Q: The target is a bacterial DUF4878 domain-containing protein: MKKYMMIVSLLFLSACKNEDIQKSVKNCLNELSNQPSEAVFDKCFYYENEFQRQLSINFENVLPKLFNNYGGIAEIKVDILNSSNNSAEVQIITKFNNGFVKNEKRKMVKIDNLWKMSADIIK

The starting minibinder is: MKKKLKKKPSPKRRQRVINFFEDVLENATDPKDRKFLKKAVKKYVALAKAASTPEELANVFGDFMLDLVDYFIKNH

Predicted complex (target, then binder):
Amino acid sequence: MKKYMMIVSLLFLSACKNEDIQKSVKNCLNELSNQPSEAVFDKCFYYENEFQRQLSINFENVLPKLFNNYGGIAEIKVDILNSSNNSAEVQIITKFNNGFVKNEKRKMVKIDNLWKMSADIIK
Amino acid sequence: MKKKLKKKPSPKRRQRVINFFEDVLENATDPKDRKFLKKAVKKYVALAKAASTPEELANVFGDFMLDLVDYFIKNH
């Protein structure tokens, strides 16, 4: 039984880190779909430069239209593909109420104790 | 009237915005979508070339994305 206790402990440690990453993605996608703002973009994404940030923030009026056209988010599943103390790669599966499914990979970086997604827009 | 910084976008960033528009067209496979995108990309590449500030260039990008999403909603 000691072997199973060590395995369970390792699973809990991985689950806690994974939960923080997954929670950040889910909270960000929900906020972006409902009430995006400059503050939400700064909280949810890391940017390589100010121009990339300016481009990203221009989606403020785009994202609610797109998400509402799909009937809103029904489910978000986040799979951790790999991770370290301050970086990760995730697969994000977003199911919408109209049945559409978006599948994407994103790099993530922990900045100031907050997991942020790569903006993945023009560098 | 607000004071604006009159600084041209760098050629590199202007070209990256243009490349993004062209890549959207290049990755489209549906003939109807490609017909729309050919017109939109031609328009917005011209606007990106004419943008006189980084803020104006970012607004061109945003307007392209709005037109793209409006097209998608109407046709998908």

A: The structures and binding effects discussed here, however believable, are computed predictions rather than measurements.

Q: In which direction does the binder substitution R16K shift affinity?

A: Neither; predicted affinity is about the same. The starting design cannot be placed reliably on the target, so the arginine, in helix 1, has no contacts to compare. The lysine rests against target I122, but brings no clear advantage. The starting design remains the template, the best design so far, on which the next is built.

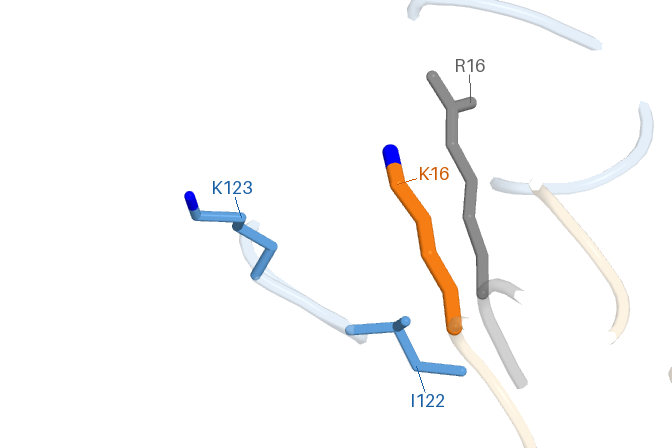
R16K near target I122 and K123, with the old side chain in gray, the new one in orange and target residues in blue. Each close-up shows one of several predicted models, with close polar atoms joined by dashes; some don't hold up in repeat predictions, and the text doesn't count them.

Q: Is complex formation favoured or disfavoured by N59S with I73N?

A: Disfavoured, the predictions say. These helix 3 substitutions shorten a polar side chain and replace a hydrophobic one with an amide. Neither this design nor the template has a dependable binding position, so contacts cannot explain the decline. The template stays.

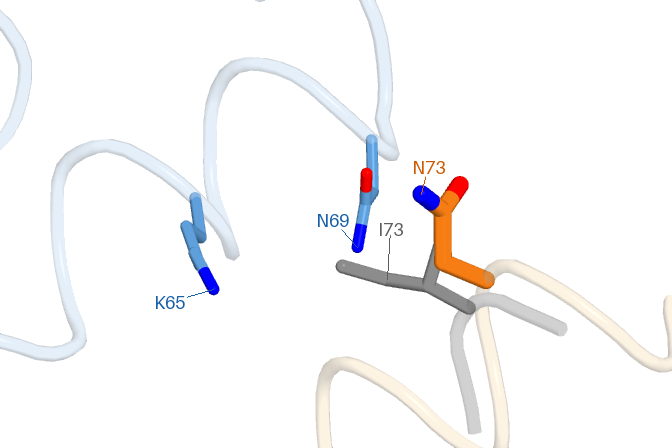
I73N beside target K65 and N69.

Q: What is the net effect of F72L on binding?

A: Essentially none is predicted. Leucine keeps this helix 3 position hydrophobic while removing the ring, but where the binder sits is still uncertain. The substitution is not kept.

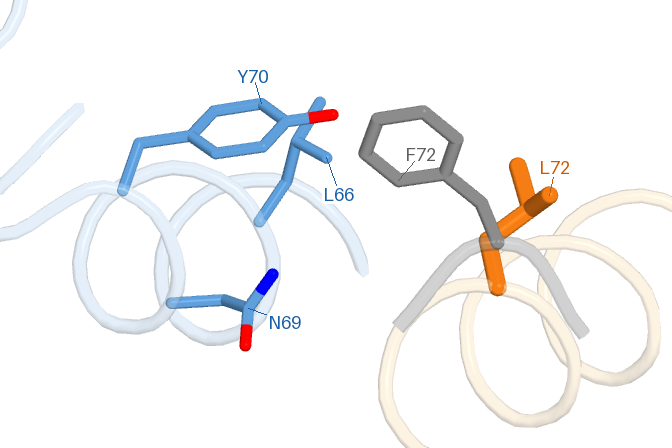
F72L with target L66, N69 and Y70.

Q: How do F20L and D70S affect recognition of the target?

A: Modelled recognition suffers. Helix 1 gives up an aromatic ring and helix 3 a negative charge. With no trustworthy arrangement before or after, no particular contact can be blamed. Both are dropped.

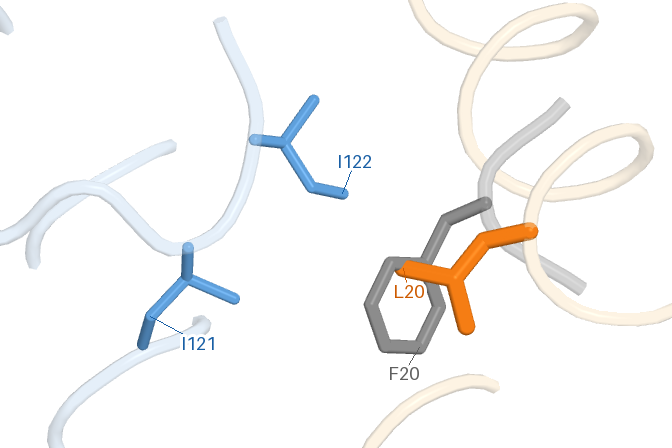
F20L near target I121 and I122.

Q: Do K4E and E55L together reduce affinity?

A: No, predicted affinity rises greatly, and the binder now takes up a well-defined position. E4, in the binder's N-terminal loop, lies against target E50 and hydrogen-bonds to its backbone. Binder L55, in helix 3, packs against target Q54.

Leucine may suit the methylene groups of that glutamine better than a charged glutamate, which is costly to shield from water. The substitutions arrive together, however, so neither earns the credit alone. This design becomes the template.

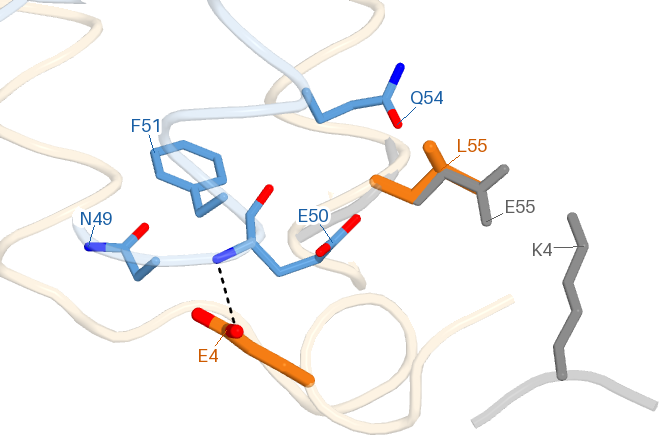
K4E and E55L with target N49, E50, F51 and Q54, the old binder superimposed on the new pose.

Q: Is a design with E4K and V69A likely to gain or lose affinity?

A: It is predicted to lose a great deal. In the template, binder E4 bonds to the backbone of target E50, and V69 in helix 3 sits against target V62 and L66. After the substitutions, the binder has no reliable placement. Alanine may be too small to cover that hydrophobic patch, though the charge reversal in the loop could also matter. Neither is kept.

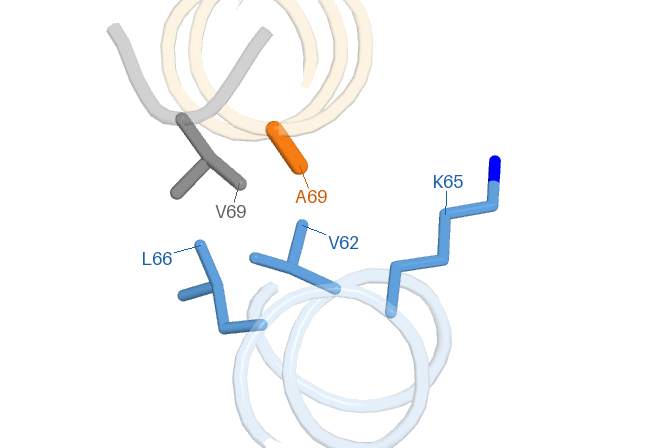
V69A facing target V62, K65 and L66.

Q: Which way does P54A move affinity?

A: Upward, in the predictions. Proline, near the start of helix 3, packs against target F51, whereas alanine only grazes it. The gains lie elsewhere: binder L5 reaches target Q54, and binder R16 meets target I122 and hydrogen-bonds to the backbone of target K123. Meanwhile, binder K2 leaves target E50, and binder F72 and I73 leave target L66.

Removing the rigid proline may let the binder settle differently. P54A joins the template.

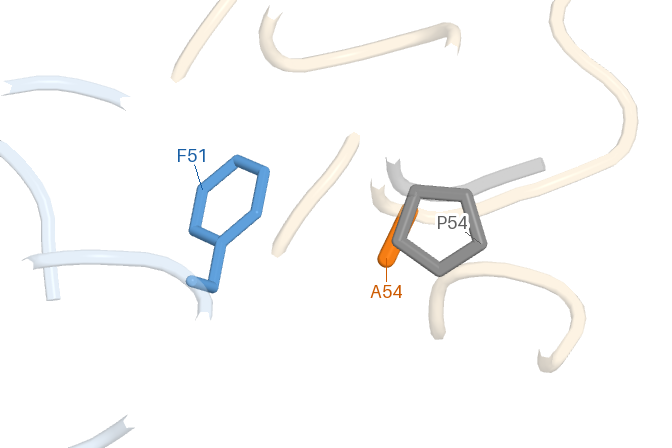
P54A next to target F51.

Q: Do L5A and R16W favour or disfavour the complex?

A: They are predicted to disfavour it strongly. In the loop, binder L5 covers target E50 and Q54, while alanine makes no lasting contact. Tryptophan at 16 keeps contact with target I122 and adds target L55 and I121, but forfeits arginine's bond to the target K123 backbone.

Although binder M65 gains target V62, binder V17 and A58 lose target F51, and binder F20 loses target I122. A detached loop, a bulky ring displacing its neighbours, or both could be responsible. The template stands.

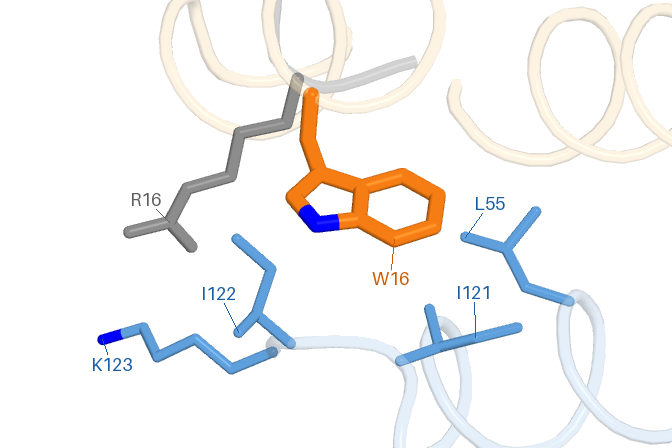
R16W among target L55, I121, I122 and K123.

Q: What is the net result of altering the template with L37I and I73F?

A: A large loss in predicted binding. Position 37, in helix 2, has no consistent target contact with either residue. In helix 3, binder I73 touches target K65 and N69, and phenylalanine adds target L66. These contacts do not account for the loss, and they show that touching more residues is no guarantee of improvement. Both substitutions are set aside.

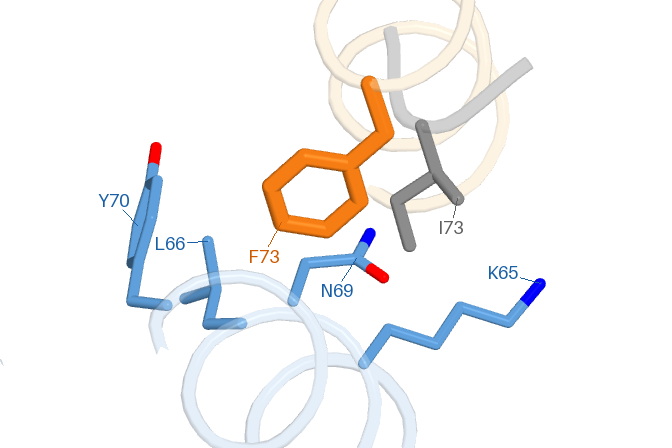
I73F with target K65, L66, N69 and Y70.

Q: What happens to recognition with A58S and G62Q?

A: It looks essentially the same in the models. Both positions are in helix 3. Serine keeps alanine's contact with target Q54 and its backbone hydrogen bond to target N58, and bonds again to that asparagine, but lets go of target F51. Binder G62 hardly reaches target N58, whereas glutamine packs against it and bonds to its backbone. Binder A54, M65 and V69 also pick up contacts.

The new hydrogen bonds may merely repay the cost of taking polar groups out of water. The template is unchanged.

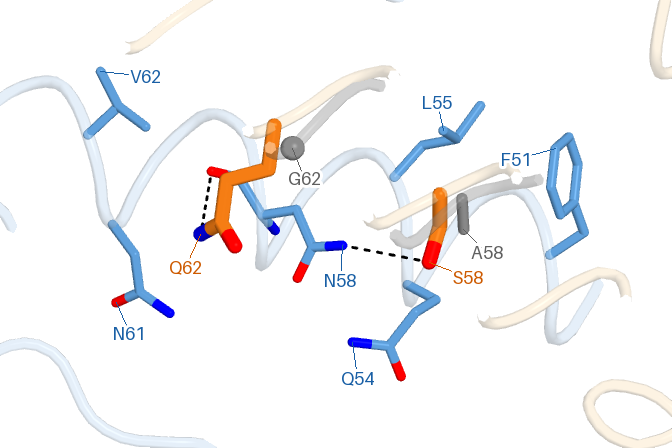
A58S and G62Q with target F51, Q54, L55, N58, N61 and V62.

Q: Does L5H reduce affinity?

A: Yes, predicted affinity falls sharply. Leucine lies across target E50 and Q54, and with histidine the whole binder's position becomes uncertain. As a lone substitution, this isolates the importance of loop position 5. An aliphatic side chain probably fits the carbon stems of those polar target residues better than a flat, polar ring. Leucine stays.

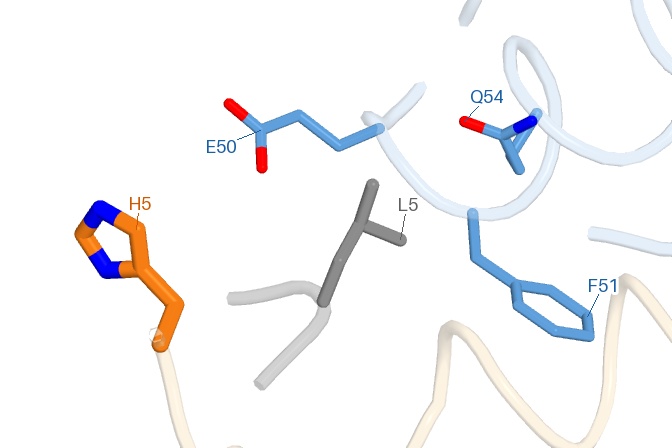
L5H near target E50, F51 and Q54, with the variant superimposed on the template's pose.

Q: Should R13P with L66Y gain or lose affinity?

A: A heavy loss is expected. Binder position 13, in helix 1, still touches target F51, and position 66, in helix 3, still touches target V62. However, binder N59 loses its hydrogen bond to target N58, and binder V69 parts from target V62. Proline may disturb helix 1, or the larger tyrosine may push helix 3 away. Neither is carried forward.

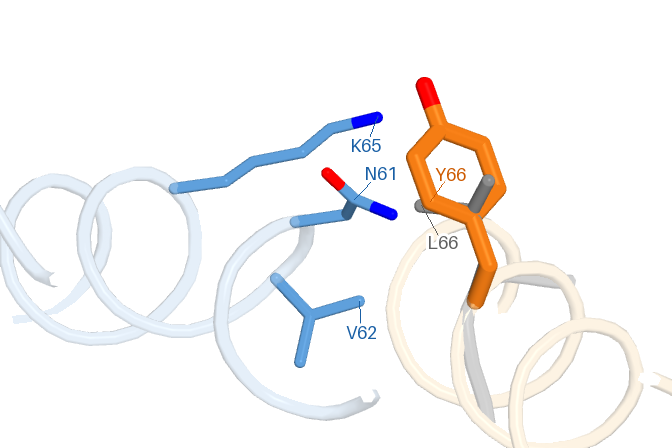
L66Y beside target N61, V62 and K65.

Q: In which direction do R13E and A58V take affinity?

A: Downward, by prediction. Glutamate preserves arginine's contact with target F51. Valine adds target L55 to alanine's contacts with target F51 and Q54, but loses the backbone hydrogen bond to target N58. Binder N59 also loses its bond to that residue, while binder L55 and F61 separate from target Q54 and I121, respectively.

New packing by binder V17, F20 and A54 does not compensate. Branched valine may be awkward at such close quarters, but its effect cannot be separated from the charge reversal. The template remains.

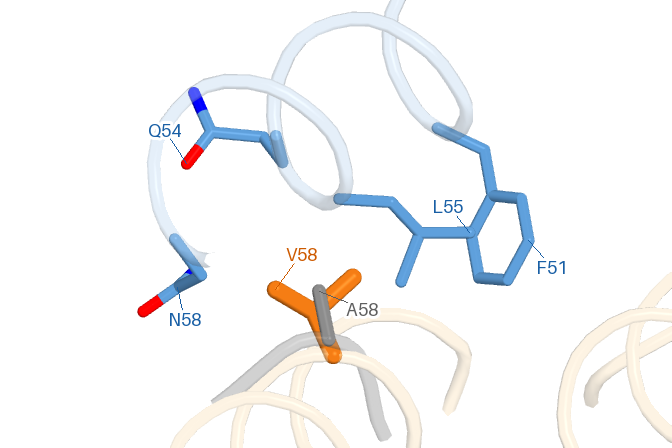
A58V among target F51, Q54, L55 and N58.

Q: Is complex formation helped or hindered by L5F with N59Y?

A: It is predicted to be severely hindered. In the template, binder L5 packs against target E50 and Q54, and binder N59 hydrogen-bonds to target N58. With both aromatic replacements, no convincing arrangement emerges. Either ring could be too bulky for its site, and tyrosine cannot reproduce asparagine's bonding geometry. Both are discarded.

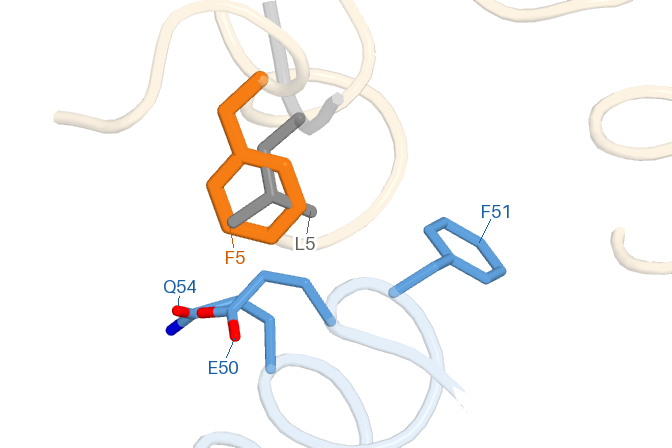
L5F near target E50, F51 and Q54.

Q: On balance, what do R13L and L55V do to binding?

A: They give a large computed loss. Binder position 13 keeps its contact with target F51, position 55 keeps target Q54, and binder K2 even gains target E50, so the contacts leave the result unexplained. Valine is shorter and less suited to helices than leucine, which might contribute, as might replacing the arginine. The template holds.

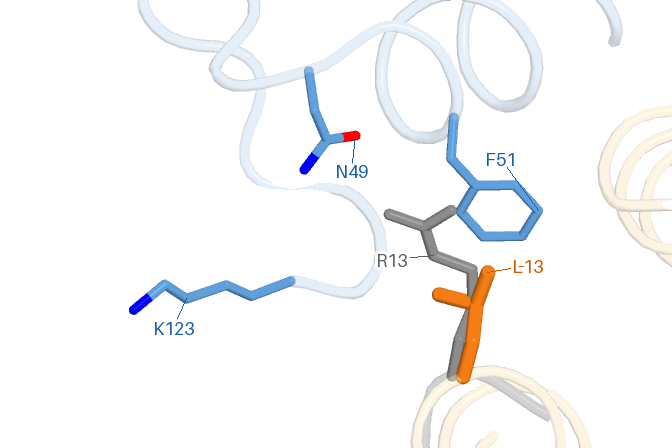
R13L with target N49, F51 and K123.

Q: How well does the binder recognise the target after R13K and L66A?

A: Predicted recognition improves. Lysine packs against target F51 as arginine does, while alanine at 66 only brushes target V62, where leucine makes fuller contact. Binder A54 gains target F51 and binder I73 gains target L66, although binder R16 and V17 stop packing against target I122 and F51, respectively.

Less bulk at binder position 66 may let helix 3 seat better, which would also fit the decline in the design carrying L66Y. Neither design isolates that position. Both substitutions enter the template.

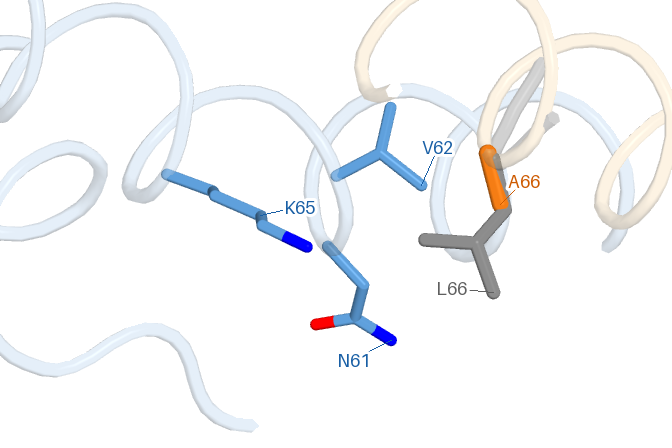
L66A beside target N61, V62 and K65.

Q: Is affinity likely to rise or fall with E4T and K13M?

A: Probably neither; it is predicted to hold. Threonine loses glutamate's hydrogen bond to the target E50 backbone and makes no persistent contact. Methionine takes over lysine's packing against target F51, a residue that binder V17 regains and binder A58 loses. In this combination, neither the bond from position 4 nor the charge at 13 appears essential. The template is retained.

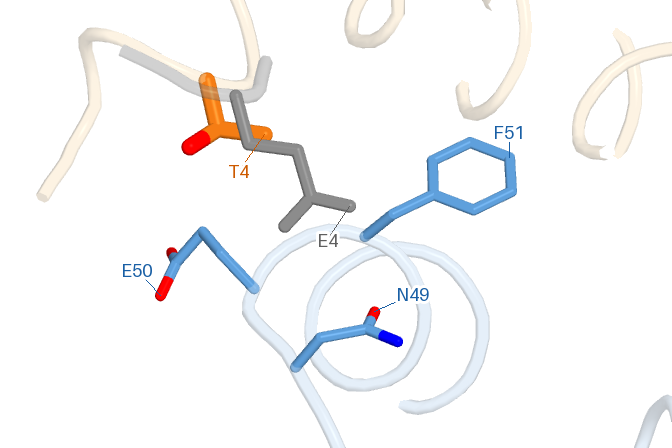
E4T near target N49, E50 and F51.

Q: Which design ranks highest overall?

A: The one carrying K4E, R13K, P54A, E55L and L66A, which has a confidently modelled interface and is predicted to bind far better than the start. Its sequence is: MKKELKKKPSPKKRQRVINFFEDVLENATDPKDRKFLKKAVKKYVALAKAASTALELANVFGDFMADLVDYFIKNH

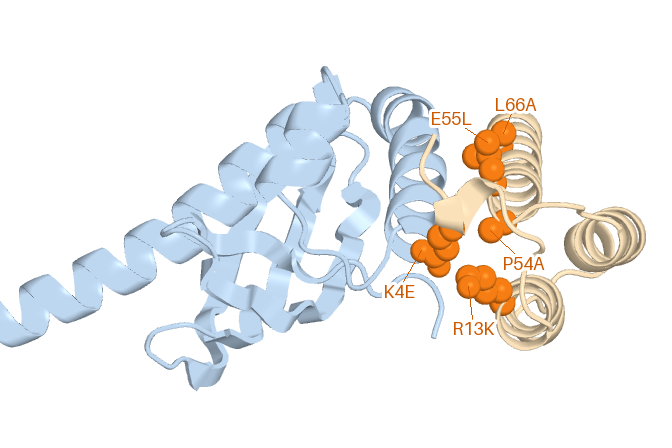
The whole final complex, with the target in pale blue, the binder in pale orange and side chains that differ from the start as orange spheres.

Q: What does this target want from a binder?

A: The predictions favour a helix that lays nonpolar side chains along the target's helical face. Binder A54, L57 and A58 gather around target F51, with binder L55 against target Q54. Binder F61 meets target L55, F59 and I122, and binder M65 also covers target F59. Farther along, binder V69 and I73 span target V62, K65, L66 and N69. Polar links accompany this packing: binder N59 and the A58 backbone hydrogen-bond to target N58, and binder D70 forms a salt bridge with target K65.

Helix 1 adds K13 against target F51, F20 against target I122 and R16 bonded to the target K123 backbone. In the loop, K2, E4 and L5 meet target E50, and the clearest preference is for leucine at 5.

The predictions also favour alanine over proline at binder position 54 and, more tentatively because the evidence comes from paired substitutions, leucine at 55, small residues at 58 and 66, and a long, flexible side chain at 13. They argue against histidine at 5 and, with the same caution about pairs, against shrinking 5 or 69, putting proline at 13, or introducing aromatic rings at 5, 16, 59, 66 or 73.